Researcher: The target is a host attachment protein from Bacteroidota, possibly a single domain of it: MKNIGLWLDTHKAYLITLTGLEATIERIDSEVETRERIPGEGDDQTRFKGGFGTQFVDHERTKEARVNNQKKEYFHRLTDEIMNADNIYIFGPAETKIDFKNHLESNKELFKKVVAIETADSMTENQLKAKVLAFFR

The starting nanobody, numbered sequentially along its chain, is: QVQLVESGGGLVQAGGSLRLSCAASRSGVRLIYVGWYRQAPGKQRELVADIHATGSTEYADSVKGRFTIARDNAKNTAYLQMNSLKPEDTAVYYCNAIVYNGRRYDLWGQGTQVTVSS

In silico complex, binder last:
């Protein structure tokens, strides 16, 4: 029996795999750009590219599309990592775990393996292992 | 052994209401998924509504707006509230549940008859 705890936020995920009495942990980094961007993002957009006014609309739509694609790729990677689990426990801060839940809903057989989704703040790797071990006990 | 206990079926006139229940037979289990399925004579079994431990629900198009699935985790019970019943809702209704108590169980109820007369 393979039990997986997945802690995730927008920036990273921790995959905690239980095989018998042993726990392993792997970090998976996200490439999703956050709302608080590094200074200079978007300043290369010229006013000419889409004509007057449309340049701002095209920039915001292009950024939204890129972030959505990055999130989709992040979630596809996470889905691949949990696909072979027998039971899945998902936890983490607010929005990202809900977005991942929505991503998983289209795969009904995998979604039935999700035992719970719970809100949890950042934790150390030792705390993550302990939480997942306690959840499946 | 964990078993599913179904109740709430019966005969009702069109426009009436019934509430089906599906309960796990013991405490200390986690109810991950509950789906209500129905099968009319000569037809294939079809999903009517389901609810996941996360609260996510899904409904067949034919029952949207009329049926509501809900769960009571403290009682390990799911409910299907069926309002505005139509003769085409006549079927045997089956509860399917995935439960977890350190082991995973995929369980089916025995079915309960719902008959809607015109």
């Amino acid at each position: 029996m393979k039990n997986i705890g997945l802690w995730l936020d927008t920036h990273k995920a921790y995959l905690i795999t239980l095989t018998g009495l042993e726990a392993t942990i792997e970090r998976i980094d996200s490439e999703v750009e956050t709302r608080e961007r590094i200074p200079g993002e978007g300043d290369d957009q010229t006013r000419f590219k889409g004509g007057f006014g449309t340049q701002f609309v095209d920039h915001e739509r292009t950024k939204e599309a890129r972030v959505n694609n990055q999130k989709k790729e992040y979630f596809h990677r996470l889905t691949d990592e949990i696909m072979n689990a027998d039971n899945i426990y998902i936890f983490g801060p607010a929005e990202t775990k809900i977005d991942f839940k929505n991503h998983l809903e289209s795969n009904k057989e995998l979604f039935k393996k999700v035992v719970a989704i719970e809100t949890a703040d950042s934790m150390t790797e030792n705390q993550l292992k302990a939480k997942v071990l306690a959840f499946f006990r | 052994q964990v078993q599913l206990v179904e109740s709430g079926g019966g005969l009702v006139q069109a426009g009436g209401s019934l509430r089906l229940s599906c309960a796990a037979s013991r405490s200390g289990v986690r109810l991950i998924y509950v789906g209500w399925y129905r099968q009319a004579p000569g037809k294939q079994r079809e999903l009517v509504a389901d609810i996941h431990a996360t609260g996510s629900t899904e409904y067949a198009d034919s029952v949207k707006g009329r049926f509501t699935i809900a769960r009571d985790n403290a009682k390990n019970t799911a409910y299907l509230q069926m309002n505005s019943l139509k003769p085409e809702d006549t079927a045997v209704y089956y509860c399917n549940a995935i439960v977890y108590n350190g082991r995973r169980y995929d369980l089916w109820g025995q079915g309960t008859q719902v008959t809607v007369s015109s």

Where does it sit?

Modeller: Against a lysine-rich target helix spanning K101 to K113, the stretch from V114 to E118 after it, and nearby N87, F135 and F136. Every structure and outcome here comes from a prediction model, so real binding may differ.

Researcher: The binder's R104, in CDR3, hydrogen-bonds to target N87 and the K112 backbone, and rests against K113. Does R104→I give stronger predicted binding?

Modeller: No, it weakens, and the model finds no reliable pose. Isoleucine cannot form those side-chain hydrogen bonds, which probably anchor the loop. The start remains the incumbent, our best design so far.

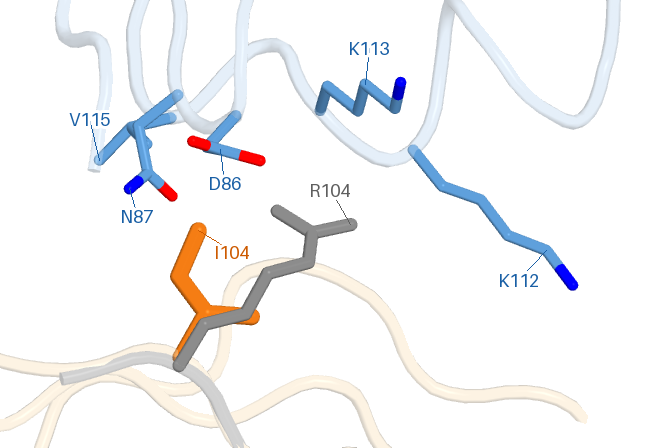
R104→I laid onto the earlier pose near target N87, K112 and K113, with the old side chain gray, the new one orange and target residues blue. Only one of the repeated predictions is pictured each time, with dashes for its possible hydrogen bonds; the description keeps to bonds found in a majority of the models.

Researcher: CDR2's T54 lies against target K101 and I117. Is T54→K expected to impair binding?

Modeller: Yes, and the placement becomes uncertain. A long, positive side chain probably fits poorly beside the target's own lysine.

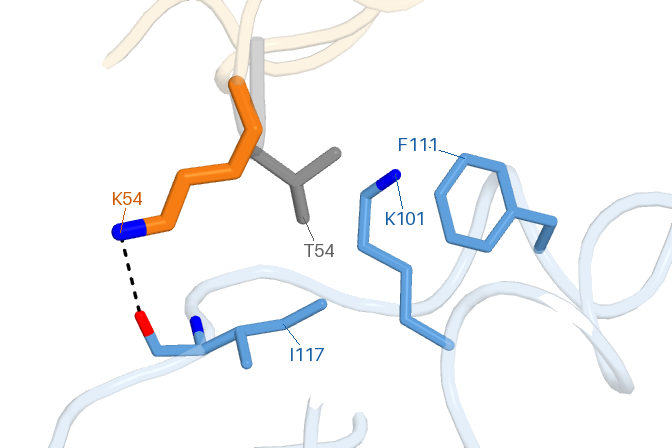
T54→K with target K101, F111 and I117.

Researcher: CDR3's R103 only grazes target M1. Claim: R103→G is a better predicted binder than the incumbent. Agree?

Modeller: Agreed, and it is carried forward. Glycine also just brushes M1, but binder A53 and Y100 now meet target V115, and T54 meets V114. Meanwhile Y33 loses target K112, and H52 loses its hydrogen bonds to the F111 and V114 backbone. Less positive charge or a more flexible loop may help the nanobody settle.

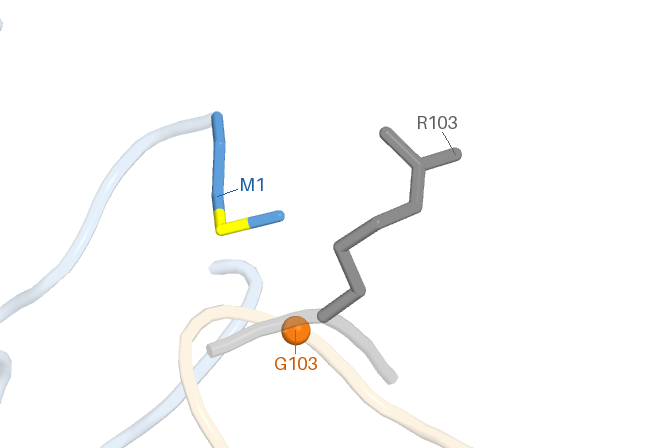
R103→G with target M1.

Researcher: CDR1's R30 now touches target V115 and F135 and forms a salt bridge with E118. By your estimate, does R30→W strengthen, weaken or preserve binding?

Modeller: It weakens it, by this estimate. Tryptophan lies against V115, A116, E118 and F135, but the broader contact apparently cannot make up for the lost charge pairing.

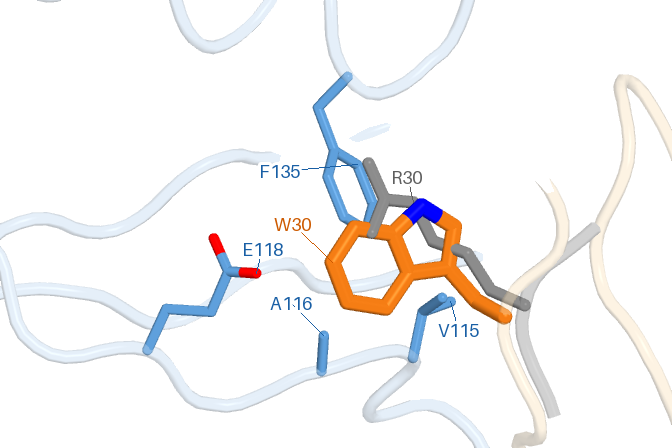
R30→W with target V115, A116, E118 and F135.

Researcher: Does R30→T, replacing the same arginine, strengthen predicted binding?

Modeller: No, it weakens. Threonine scarcely reaches target V115. Binder Y33 and H52 recover their earlier contacts, while A53 loses target V115 and T54 loses V114. Arginine's combination of reach and charge seems to suit this spot.

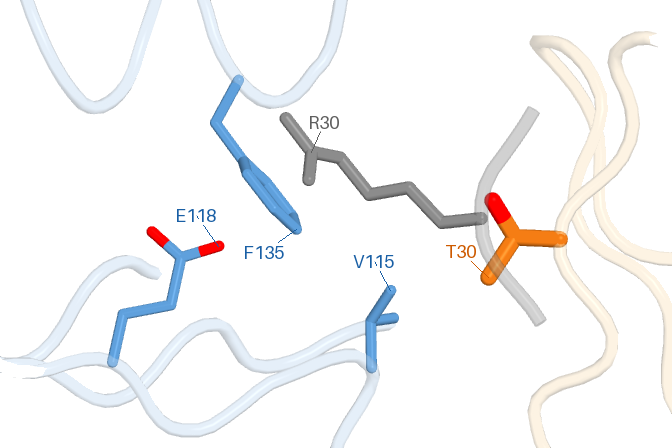
R30→T with target V115, E118 and F135.

Researcher: Does R30→T with R104→P impair modelled binding? These arginines reach target V115, E118 and F135, and N87 and K112, respectively.

Modeller: Yes, severely, leaving no dependable pose. Two likely anchors go at once, and proline may also distort CDR3, though its own share is unclear.

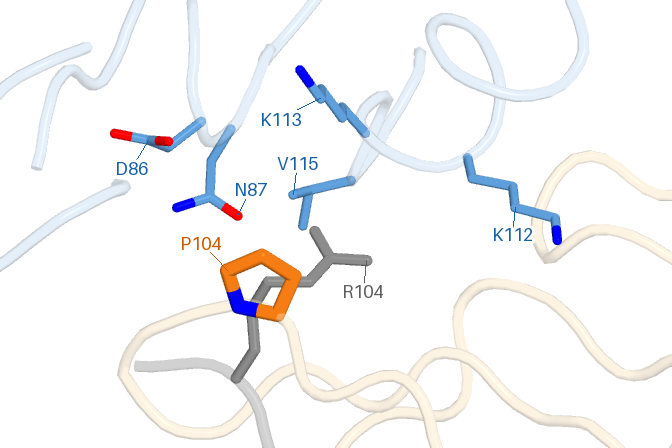
R104→P with target D86, N87, K112, K113 and V115.

Researcher: In CDR3, G102 has no lasting target contact, while R104 bonds to target N87 and K112. Claim: G102→A with R104→Q is a better predicted binder. Agree?

Modeller: Disagree; it is much worse, with no convincing placement. Glutamine can hydrogen-bond but lacks arginine's length and charge, and alanine may restrict the loop. Either could be responsible.

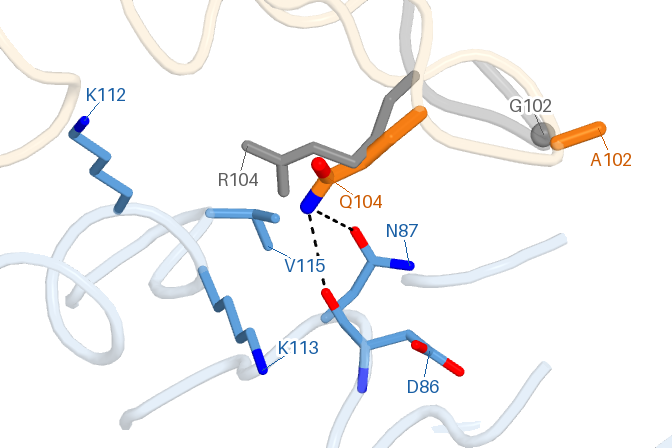
R104→Q and G102→A with target N87, K112 and K113.

Researcher: CDR1's I32 rests on target V115, and CDR3's N101 makes no steady contact. What is your estimate for I32→V with N101→D?

Modeller: Predicted binding strengthens greatly, making this the incumbent. V32 keeps V115, and D101 still has no steady partner. Binder Y33 and I98 now press against target K112, and S56 hydrogen-bonds to E105. Valine may allow a closer fit, and aspartate may complement the lysine-rich surface from a distance, but neither can be credited alone.

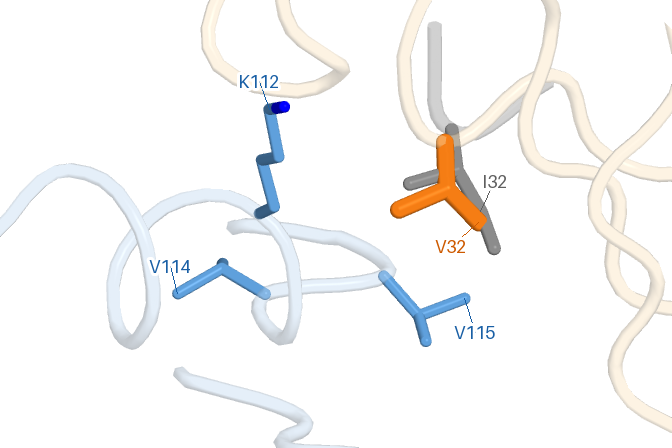
I32→V with target K112, V114 and V115.

Researcher: V32 touches target V115, and T54 now sits among K101, F111, V114 and I117. Does V32→I with T54→V give stronger predicted binding?

Modeller: No, it weakens. I32 still touches V115, but V54 loses V114, and binder R30 and A53 slip off V115. The extra bulk at 32 or the missing hydroxyl at 54 may unsettle the fit.

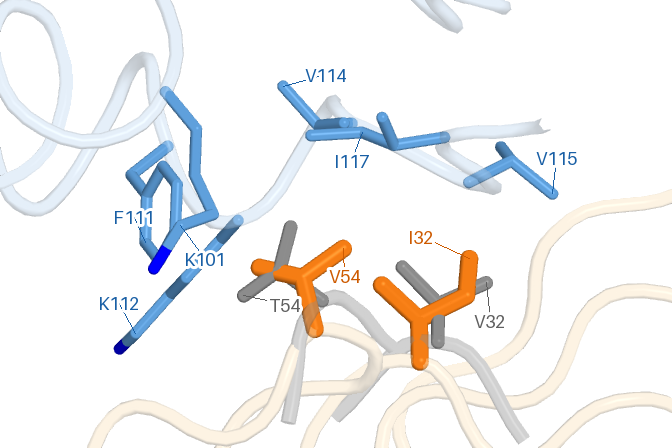
T54→V and V32→I with target K101, F111, V114, V115 and I117.

Researcher: CDR2's S56 hydrogen-bonds to target E105 and touches F111. Does S56→R impair predicted binding?

Modeller: Yes. Arginine contacts both and bonds to the E105 backbone, yet forms no salt bridge. Binder E58 loses its salt bridge to target K108, and Y33 and I98 lose K112. The long side chain probably displaces the neighbouring contacts.

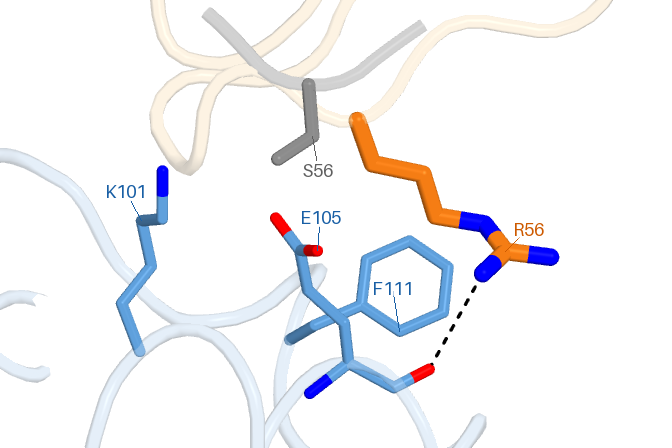
S56→R with target K101, E105 and F111.

Researcher: V32 sits on target V115, while G102 now skims M1 and F136. Claim: V32→T with G102→R improves on the incumbent in the model. Agree?

Modeller: Disagree; predicted binding is far worse. T32 keeps V115 and R102 only skims M1, so the contacts explain little. A hydroxyl on a nonpolar patch, added positive charge or lost glycine flexibility could each contribute.

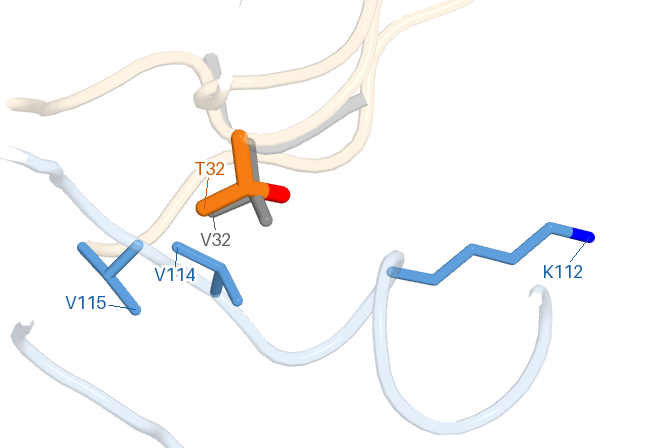
V32→T with target K112, V114 and V115.

Researcher: CDR1's Y33 leans on target K112, and S56 meets E105 and F111. How do you estimate Y33→F with S56→F affects binding?

Modeller: It weakens sharply, by this estimate. F33 hardly touches K112, and F56 contacts E105 and F111 without the hydrogen bond. Binder A53 also loses target V115, and I98 loses K112. Losing either hydroxyl, or crowding position 56, may be the cause.

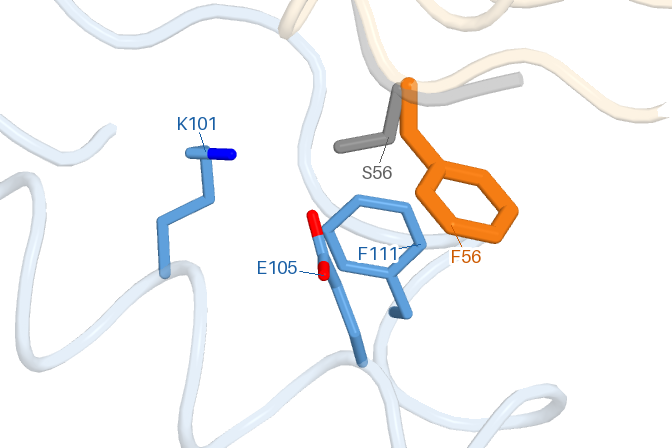
S56→F with target K101, E105 and F111.

Researcher: V32 and Y33 cover target V115 and K112. Does V32→P with Y33→D strengthen modelled binding?

Modeller: No, it falls steeply, and no pose is trustworthy. Proline may bend CDR1, and aspartate, despite its opposite charge, offers lysine none of tyrosine's broad surface.

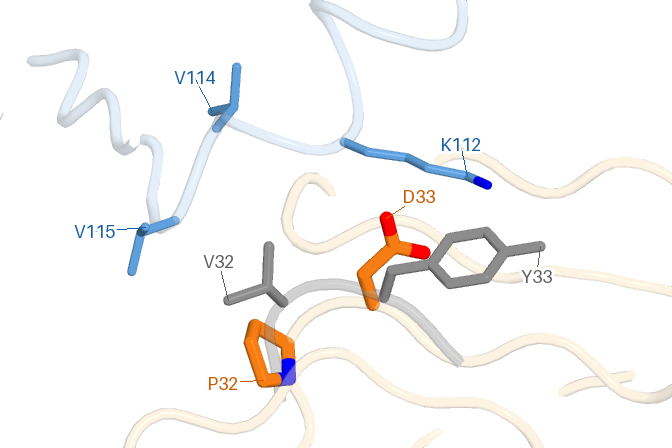
V32→P and Y33→D laid onto the earlier pose, with target K112, V114 and V115.

Researcher: CDR2's H52 touches target F111 and K112, and S56 meets E105 and F111. Does H52→Y with S56→T impair predicted binding?

Modeller: No, it improves, and this design becomes the incumbent. Both positions keep their partners, including the E105 hydrogen bond, and binder R104 gains contact with target K113. A larger ring and an added methyl may fit more snugly around F111, though their contributions cannot be separated.

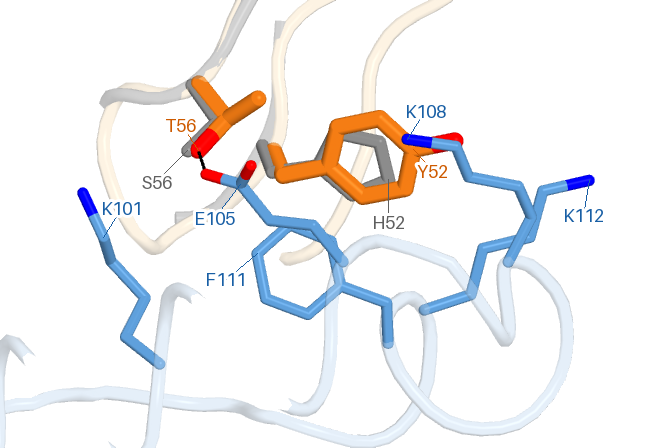
S56→T and H52→Y with target E105, F111 and K112.

Researcher: R30 lies against target V115 and F135, and CDR3's I98 against K112. Claim: R30→G with I98→P is a better predicted binder. Agree?

Modeller: Disagree; it is far worse, and the model cannot place it with confidence. Glycine removes the side chain that reached F135, and proline may disturb the base of CDR3.

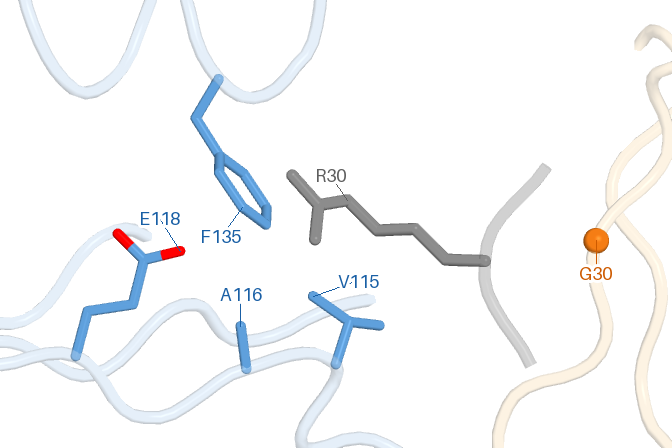
R30→G with target V115, A116, E118 and F135.

Researcher: Which design is best overall?

Modeller: The one carrying I32→V, H52→Y, S56→T, N101→D and R103→G. It has a confidently modelled interface and is predicted to bind far better than the start: QVQLVESGGGLVQAGGSLRLSCAASRSGVRLVYVGWYRQAPGKQRELVADIYATGTTEYADSVKGRFTIARDNAKNTAYLQMNSLKPEDTAVYYCNAIVYDGGRYDLWGQGTQVTVSS

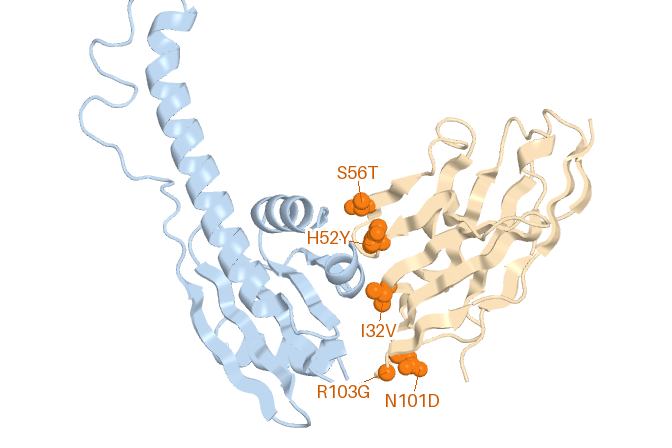
The final complex, with the target pale blue, the binder pale orange and side chains that differ from the start as orange spheres.

Researcher: What does this target want from a binder?

Modeller: The predictions favor compact side chains against its nonpolar patch: binder V32 and A53 on target V115, and T54 among F111, V114 and I117. Binder Y33, Y52 and I98 supply rings and hydrocarbon around target K112, while Y100 covers N87, V115 and F136. A small hydroxyl-bearing residue at 56 serves target E105, and the acidic E58 pairs with K108.

They also favor keeping two binder arginines: R104 for hydrogen bonds to target N87 and the K112 backbone, and R30 for its reach to V115 and F135, although its E118 salt bridge is absent from the final model. They disfavor long or bulky side chains at 54 and 56. Designs adding positive charge or proline also fare worse, though the prolines always come with another replacement.